# Mutations in a minibinder directed at CutA

Target, the divalent-cation tolerance protein CutA from the Asgard group: MKEYILAITTCPKDESKDLADALVKSKKCACVNIIPGIKSIYHWRGSIETGEESILLMKTEKELSNELWDILKEHHSYEVPEFVIIPIAGGSEAYLKWISESVRNGPE

Starting binder, 94 residues: GEEEEEKIHPQVTRHMSPLARKAVRSMKSAAYDLKTSPEVTEEEKEEAIARIRRVVEDVFGRLTPEEQRVLEIVMRRLIRRVRAVYEERQRERQ

In silico complex, binder last:
Amino acid sequence: MKEYILAITTCPKDESKDLADALVKSKKCACVNIIPGIKSIYHWRGSIETGEESILLMKTEKELSNELWDILKEHHSYEVPEFVIIPIAGGSEAYLKWISESVRNGPE
Amino acid sequence: GEEEEEKIHPQVTRHMSPLARKAVRSMKSAAYDLKTSPEVTEEEKEEAIARIRRVVEDVFGRLTPEEQRVLEIVMRRLIRRVRAVYEERQRERQ
Repeated sequence: MKEYILAITTCPKDESKDLADALVKSKKCACVNIIPGIKSIYHWRGSIETGEESILLMKTEKELSNELWDILKEHHSYEVPEFVIIPIAGGSEAYLKWISESVRNGPE
Repeated sequence: GEEEEEKIHPQVTRHMSPLARKAVRSMKSAAYDLKTSPEVTEEEKEEAIARIRRVVEDVFGRLTPEEQRVLEIVMRRLIRRVRAVYEERQRERQ
């Protein structure tokens, strides 16, 4: 049984569309959801900073995670972008199959 | 240079202006285009390097000193990567 993941990154609001386009075009993920308008609160050089960002949710097969990370690094403006993986515990067979077809140019 | 001259904070570009971040993305795009080209000739290598340098030249005067330093480091790293791609492709052809 194929394993699927939801991978998460964040980026500046004005970069989200271009980054999502590059990720989907790579075929290392089937789709990217953009959740705009988030506030990020984090440590930066001894202080706590607040920034405005978007969340990108990337859906793909687990075995493509390293390749997806490589594409993300090559297109993201951050030096070390967030890349957090959550296993998909389940979903409709039709939807999960569509993920596989989208990333591999056809079912086996 | 020295090892510390080539280090930039993992989160520094997150704090740079949109102009500086766009320059980073443009330089990465130039390097990526070469890496994924079906043929990597010396002329294509030099064109990629020229594109990377031009991105920085076009924005340099509008950047803060920290942004200038960060972009120069990113530029040098990407140029080294472009050259490494070319050299690897030539070894594979021998």

The target site combines strand residues (Tyr42, Trp44, Glu49, Glu53), helical residues (Glu15, Asp18, Ile71, Lys73 to His75) and loops (Pro12, Arg45, His76 to Val80). All structures and outcomes here are computed, and none rests on a binding measurement. Each step is compared with the reference, the best design up to that point.

## Step 1: V12S

Binder Val12, in helix 1, rests against target Trp44. Were the binder to take on V12S, the predicted result would be weaker binding. Serine only grazes target Trp44 and Arg45, and its small polar side chain probably covers the indole ring less well.

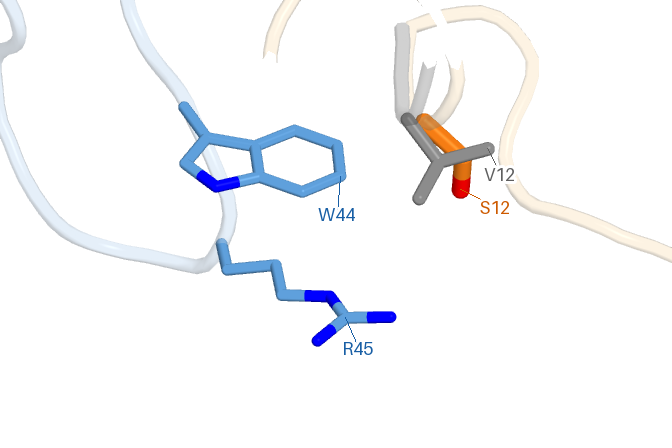
V12S beside target Trp44 and Arg45, with the old side chain gray, the new one orange and target residues blue. In every panel, a dashed line is a polar contact in that particular model; only those that persist from model to model count as bonds in the text.

## Step 2: R14L

Binder Arg14, in helix 1, lies against target Tyr42 and Tyr78 and forms a salt bridge with Glu53. The computed effect of R14L is strongly unfavorable for binding. No reliable pose emerges, but leucine cannot pair with a carboxylate, which may account for the loss.

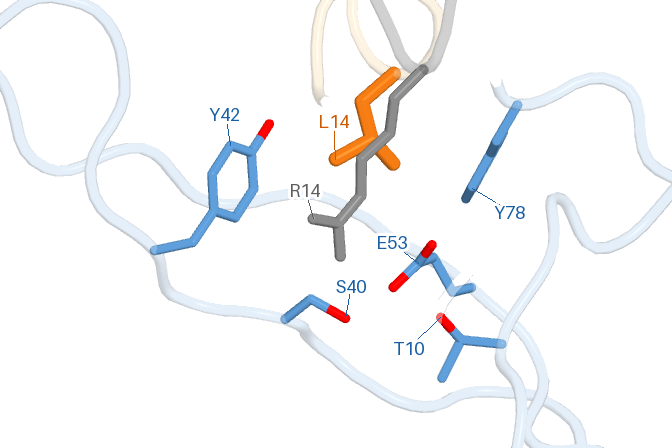
R14L with target Tyr42, Glu53 and Tyr78.

## Step 3: Y32P

Binder Tyr32, in helix 2, contacts target Ile71, Glu74 and His75. The Y32P variant is predicted to bind worse and is dropped. Proline makes no lasting target contact and may also distort the helix. A new salt bridge from binder Arg81 to target Glu74 apparently fails to compensate.

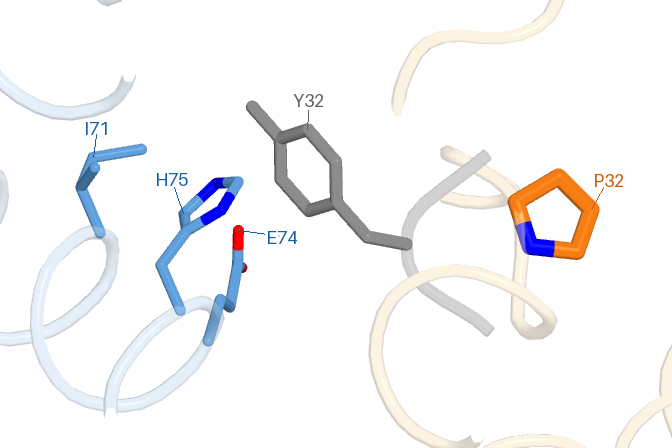
Y32P with target Ile71, Glu74 and His75.

## Step 4: S29K

Binder Ser29, in helix 2, has no persistent contact with the target. The modelled verdict on S29K is an improved binder, which becomes the reference. Lysine has no persistent contact either, so contacts do not explain the gain. Its higher helix propensity, or its positive charge near an acidic site, could contribute.

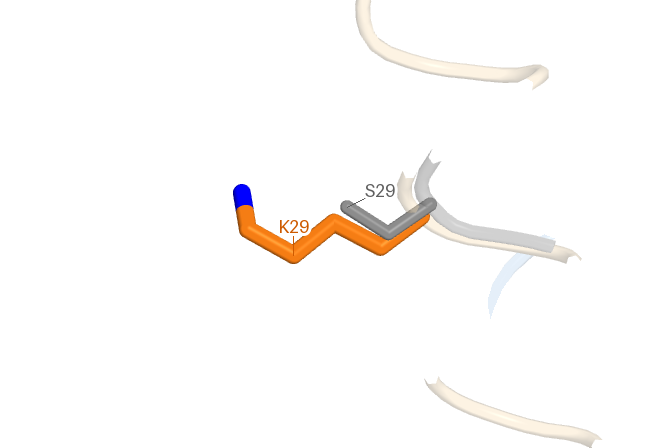
S29K, with no target residue near enough to be drawn.

## Step 5: V12A+T13N+R25Q+Y32F

Binder Val12 touches target Trp44, while binder Thr13 meets target Tyr78 and hydrogen-bonds to the backbone of Ser77 and Glu79. Binder Arg25 lies against target Glu15 and Ser77 and pairs with Asp18; binder Tyr32 contacts target Glu74 and His75. Carrying all four mutations, the modelled complex appears far less stable than the reference.

Ala12 and Phe32 keep their partners. Asn13 contacts target Tyr78 and Glu79 but loses the Ser77 bond, and Gln25 trades the salt bridge for a bond to the target His75 backbone. Binder Pro10 also loses its backbone hydrogen bond with target Val80. These polar losses may outweigh new contacts from binder Gln11 and Lys28, but no single mutation can be blamed.

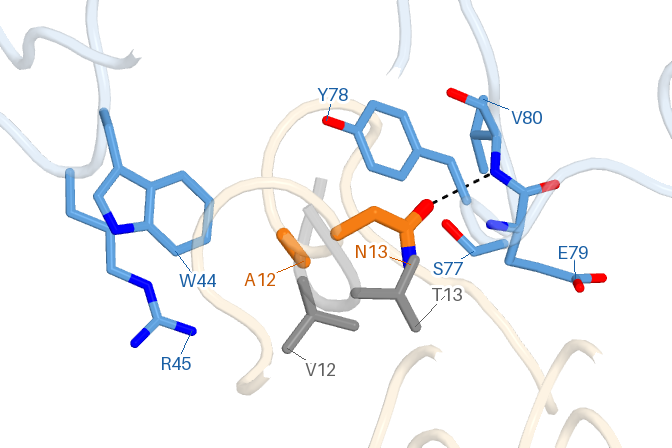
T13N and V12A with target Trp44 and Ser77 to Val80.

## Step 6: H15Q

Binder His15, in helix 1, hydrogen-bonds to target Tyr42 and Trp44 and sits against both and Glu49. By the model's reckoning, H15Q binds about as well as the reference, which is retained. Glutamine still touches both rings and bonds to Tyr42, suggesting that the Trp44 bond and Glu49 contact are dispensable.

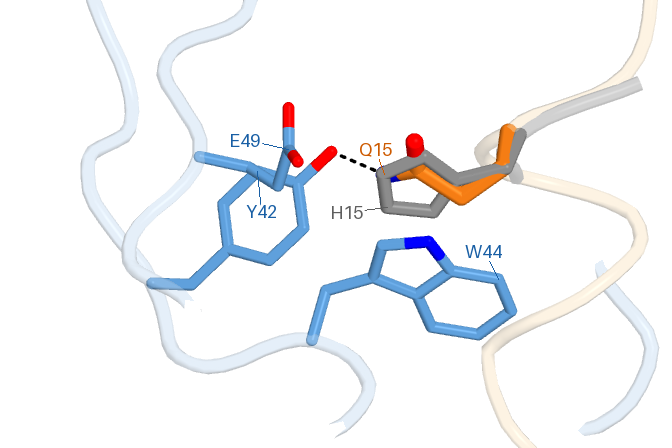
H15Q with target Tyr42, Trp44 and Glu49.

## Step 7: E66K

Binder Glu66, in helix 4, forms a salt bridge with target Arg45. Were the binder to adopt E66K, binding would be expected to weaken. Lysine puts a positive charge near Arg45, probably turning attraction into repulsion. Binder His15 also loses its hydrogen bond to target Trp44.

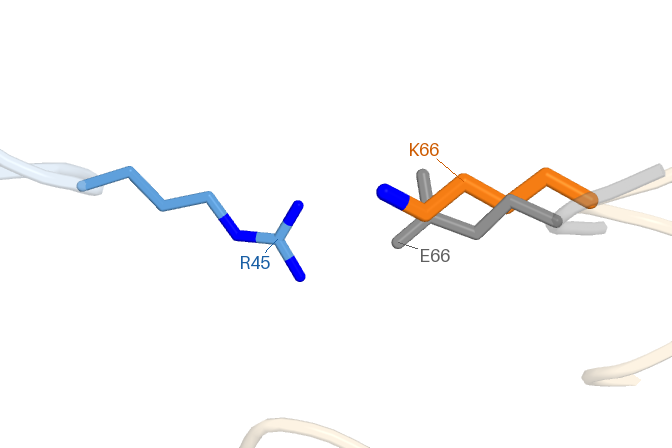
E66K with target Arg45.

## Step 8: V12A

V12A, now alone, shortens the binder side chain that leans on target Trp44. Its predicted effect is unfavorable for binding. Alanine scarcely reaches the ring, although binder Lys28 gains a bond to the target Tyr78 backbone. As with serine, reduced nonpolar contact is the likely cost in this background.

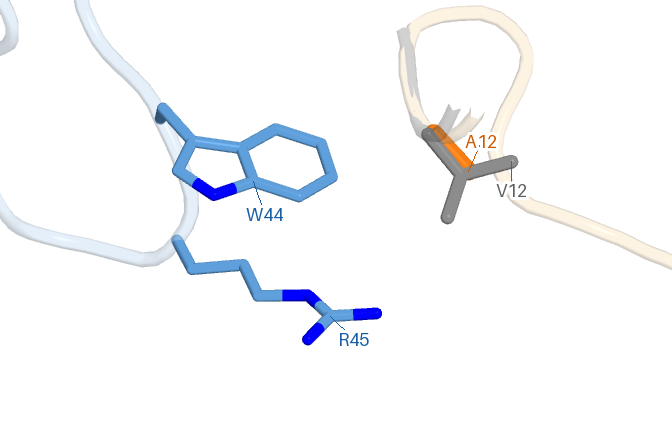
V12A with target Trp44 and Arg45.

## Step 9: V12F+T13V+R14H+R25L

Binder Val12 contacts target Trp44, and binder Thr13 bonds to the target backbone at Ser77 and Glu79. Binder Arg14 and Arg25 pair with target Glu53 and Asp18, respectively. The variant is dropped, with far worse predicted binding.

Phe12 still meets target Trp44, and the other replacements also stay in contact, but both salt bridges and the threonine's hydrogen bonds vanish. Binder His15 leaves target Tyr42 and bonds to Glu49, and binder Pro10 loses its backbone bond. Contact alone seems a poor substitute for polar pairing, though the individual effects cannot be separated.

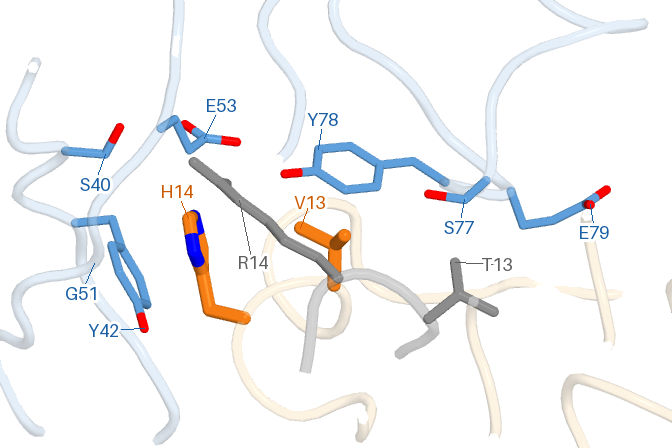
R14H and T13V with target Tyr42, Glu53 and Ser77 to Glu79.

## Step 10: I8A

Binder Ile8, in the loop before helix 1, lies against target Glu79. The computed verdict on I8A is a severely impaired binder. Alanine still touches Glu79, and binder Arg21 gains a salt bridge with target Asp14, but binder Pro10 loses its bond to target Val80. The larger isoleucine may help position the loop, although the contacts do not fully explain so large a loss.

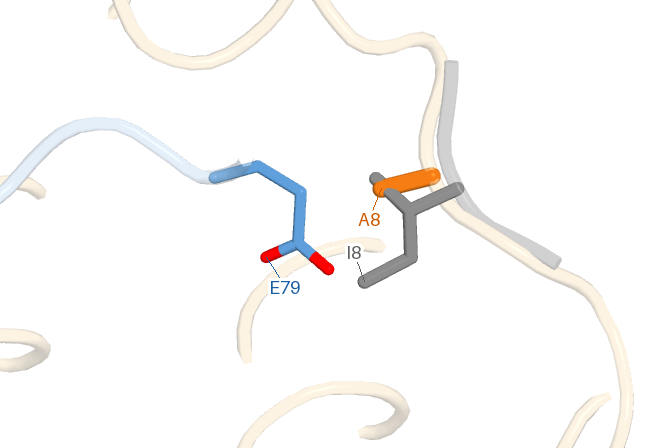
I8A with target Glu79.

## Step 11: P10I+R14H+H15S+R77H

Binder Pro10 contacts target Val80, and binder His15 bonds to target Tyr42 and Trp44. Binder Arg14 and Arg77 pair with target Glu53 and Glu79, respectively. With these mutations, the predicted complex appears much less stable than the reference. The binder cannot be placed with confidence, plausibly because several attachment points are altered at once.

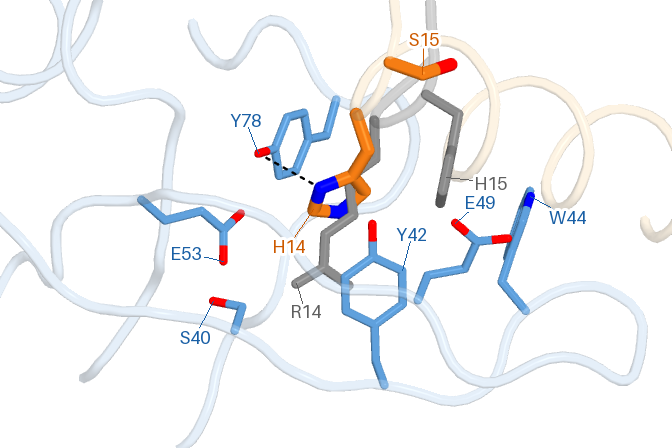
R14H and H15S with target Tyr42, Trp44, Glu49, Glu53 and Tyr78.

## Step 12: H9F+V24Y+E66D+R77K

Binder His9 and Val24 touch target Trp44 and Ser77, respectively, while binder Glu66 and Arg77 pair with target Arg45 and Glu79. The model rates this variant a far weaker binder than the reference.

Phe9 adds contact with target Arg45, and Tyr24 with target Glu79. However, Asp66 and Lys77 hold no steady contact, and binder Pro10 separates from target Val80. Both salt bridges disappear despite conserved charges, suggesting that reach matters, although the new aromatic bulk could also shift the binder.

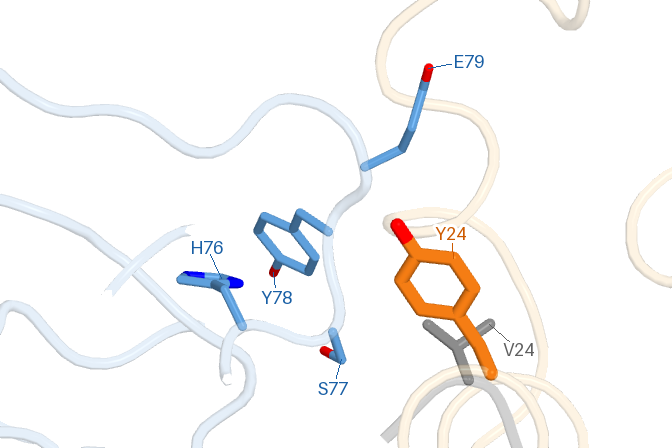
V24Y with target His76 to Glu79.

## Step 13: R21E

Binder Arg21, in helix 2, lies against target Pro12, Ser77 and Tyr78 and pairs with Glu15. Were the binder to carry R21E, the predicted result would be a large loss of binding. Glutamate only brushes the first three residues and forms no salt bridge. It is probably both too short and unsuitably charged for this acidic patch.

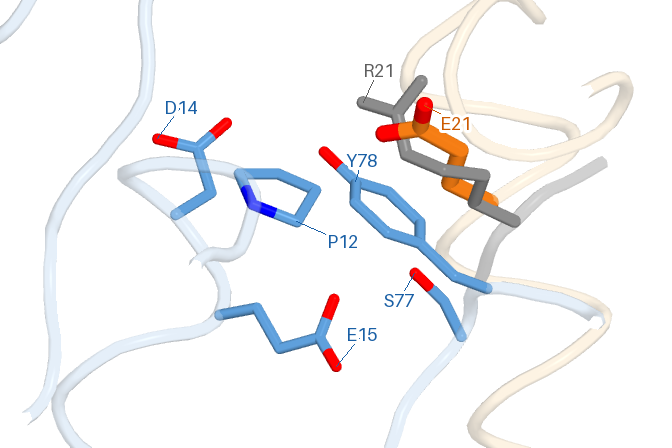
R21E with target Pro12, Asp14, Glu15, Ser77 and Tyr78.

## Step 14: Q11W+T13V+R21V+E66S

Binder Gln11 touches target Trp44, binder Thr13 bonds to the target loop backbone, and binder Arg21 and Glu66 pair with target Glu15 and Arg45. The combined effect is computed to be highly unfavorable for binding. No dependable pose is available, but removing two charged groups and the threonine hydroxyl is a plausible cause.

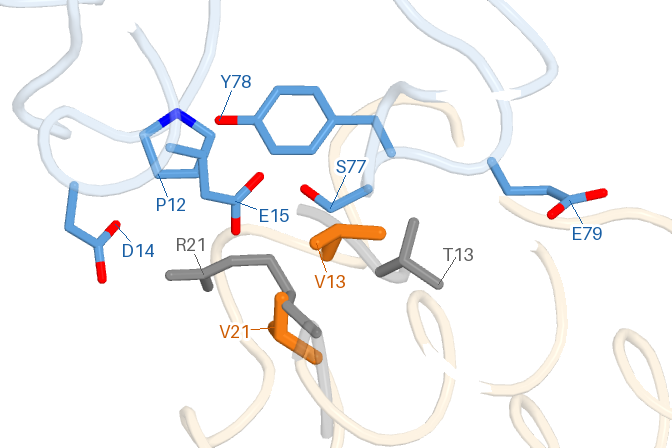
R21V and T13V with target Pro12, Glu15 and Ser77 to Glu79.

## Step 15: H9E+Q11N+V24I+V74I

Binder His9 and Gln11 both contact target Trp44. Binder Val24 meets target Ser77, whereas binder Val74, in helix 4, has no regular target partner. This variant is predicted to bind better and is kept as the new reference.

Glu9 retains contact with target Trp44 and adds a salt bridge to Arg45. Asn11 stays on the same ring, Ile24 only skims target Ser77, and Ile74 remains without a partner. The hydrogen bonds from binder Pro10 to target Val80 and from binder Thr13 to target Ser77 are lost. The new charge pair is a plausible source of the gain, but no variant isolates it.

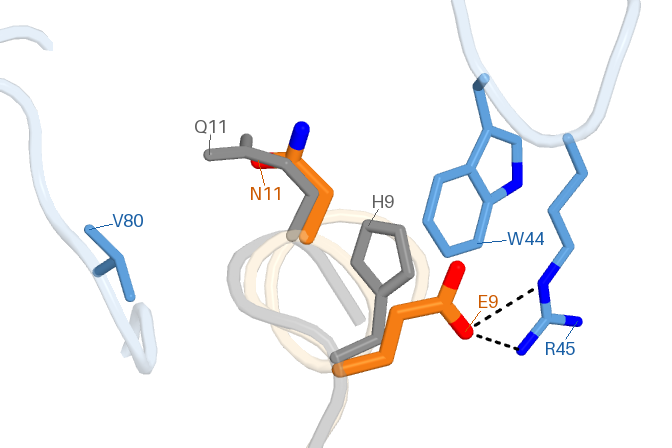
H9E and Q11N with target Trp44, Arg45 and Val80.

## Step 16: V12A

In the new reference, binder Val12 still rests on target Trp44. The predicted verdict on V12A is a roughly equivalent binder, and valine is retained. Alanine again makes only marginal contact, but the two hydrogen bonds lost in step 15 return. Their recovery may offset the reduced packing, which would explain the difference from step 8, where both were already present.

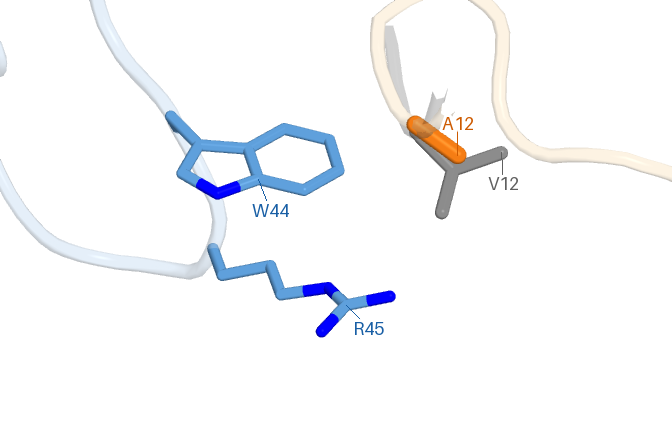
V12A beside target Trp44 and Arg45.

## Step 17: I8H+R14M+R21N+Y32D

Binder Ile8 contacts target Glu79, binder Arg14 and Arg21 pair with target Glu53 and Glu15, and binder Tyr32 covers target Ile71, Glu74 and His75. Carrying these mutations, the computed complex appears far less stable than the reference, and its pose is uncertain. Removing two arginines and adding an aspartate probably suits the acidic surface poorly, and all four positions have already proved sensitive to other substitutions.

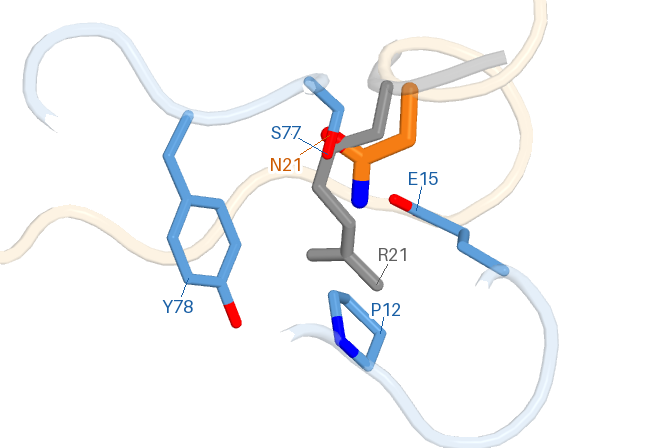
R21N, with the variant laid onto the earlier design's pose, beside target Pro12, Glu15, Ser77 and Tyr78.

## Final design: H9E+Q11N+V24I+S29K+V74I

The best design combines steps 4 and 15. It is predicted to bind far better than the starting binder, and its interface is modelled with confidence.

Final sequence: GEEEEEKIEPNVTRHMSPLARKAIRSMKKAAYDLKTSPEVTEEEKEEAIARIRRVVEDVFGRLTPEEQRVLEIIMRRLIRRVRAVYEERQRERQ

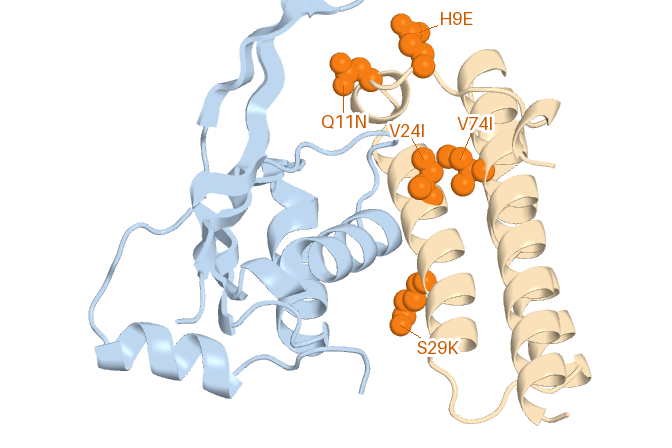
The final complex, with the target pale blue, the binder pale orange and side chains that differ from the start as orange spheres.

## What the target wants from a binder

The predictions favor long, charged side chains matched to local partners. Binder Arg14 and Arg21 have the clearest support, each combining a salt bridge (to target Glu53 and Glu15, respectively) with packing around target Tyr78. Target Arg45 calls for acidic partners, supplied by binder Glu66 and Glu9. Binder Arg25, Lys35 and Arg77 also pair with target carboxylates, although none is tested alone.

For packing, the predictions favor isoleucine at binder position 8, an aromatic ring at 32 and, depending on background, valine at 12. Binder position 15 accepts histidine or glutamine, both of which bond to target Tyr42. Binder Thr13 supplies a hydrogen bond to the target backbone, and Lys29 helps without steady contact.

The changes to avoid are charge reversal at binder positions 21 and 66, loss of the arginine at 14, truncation at 8 and proline at 32. Shortening a salt-bridging side chain also appears risky, even when its charge is preserved.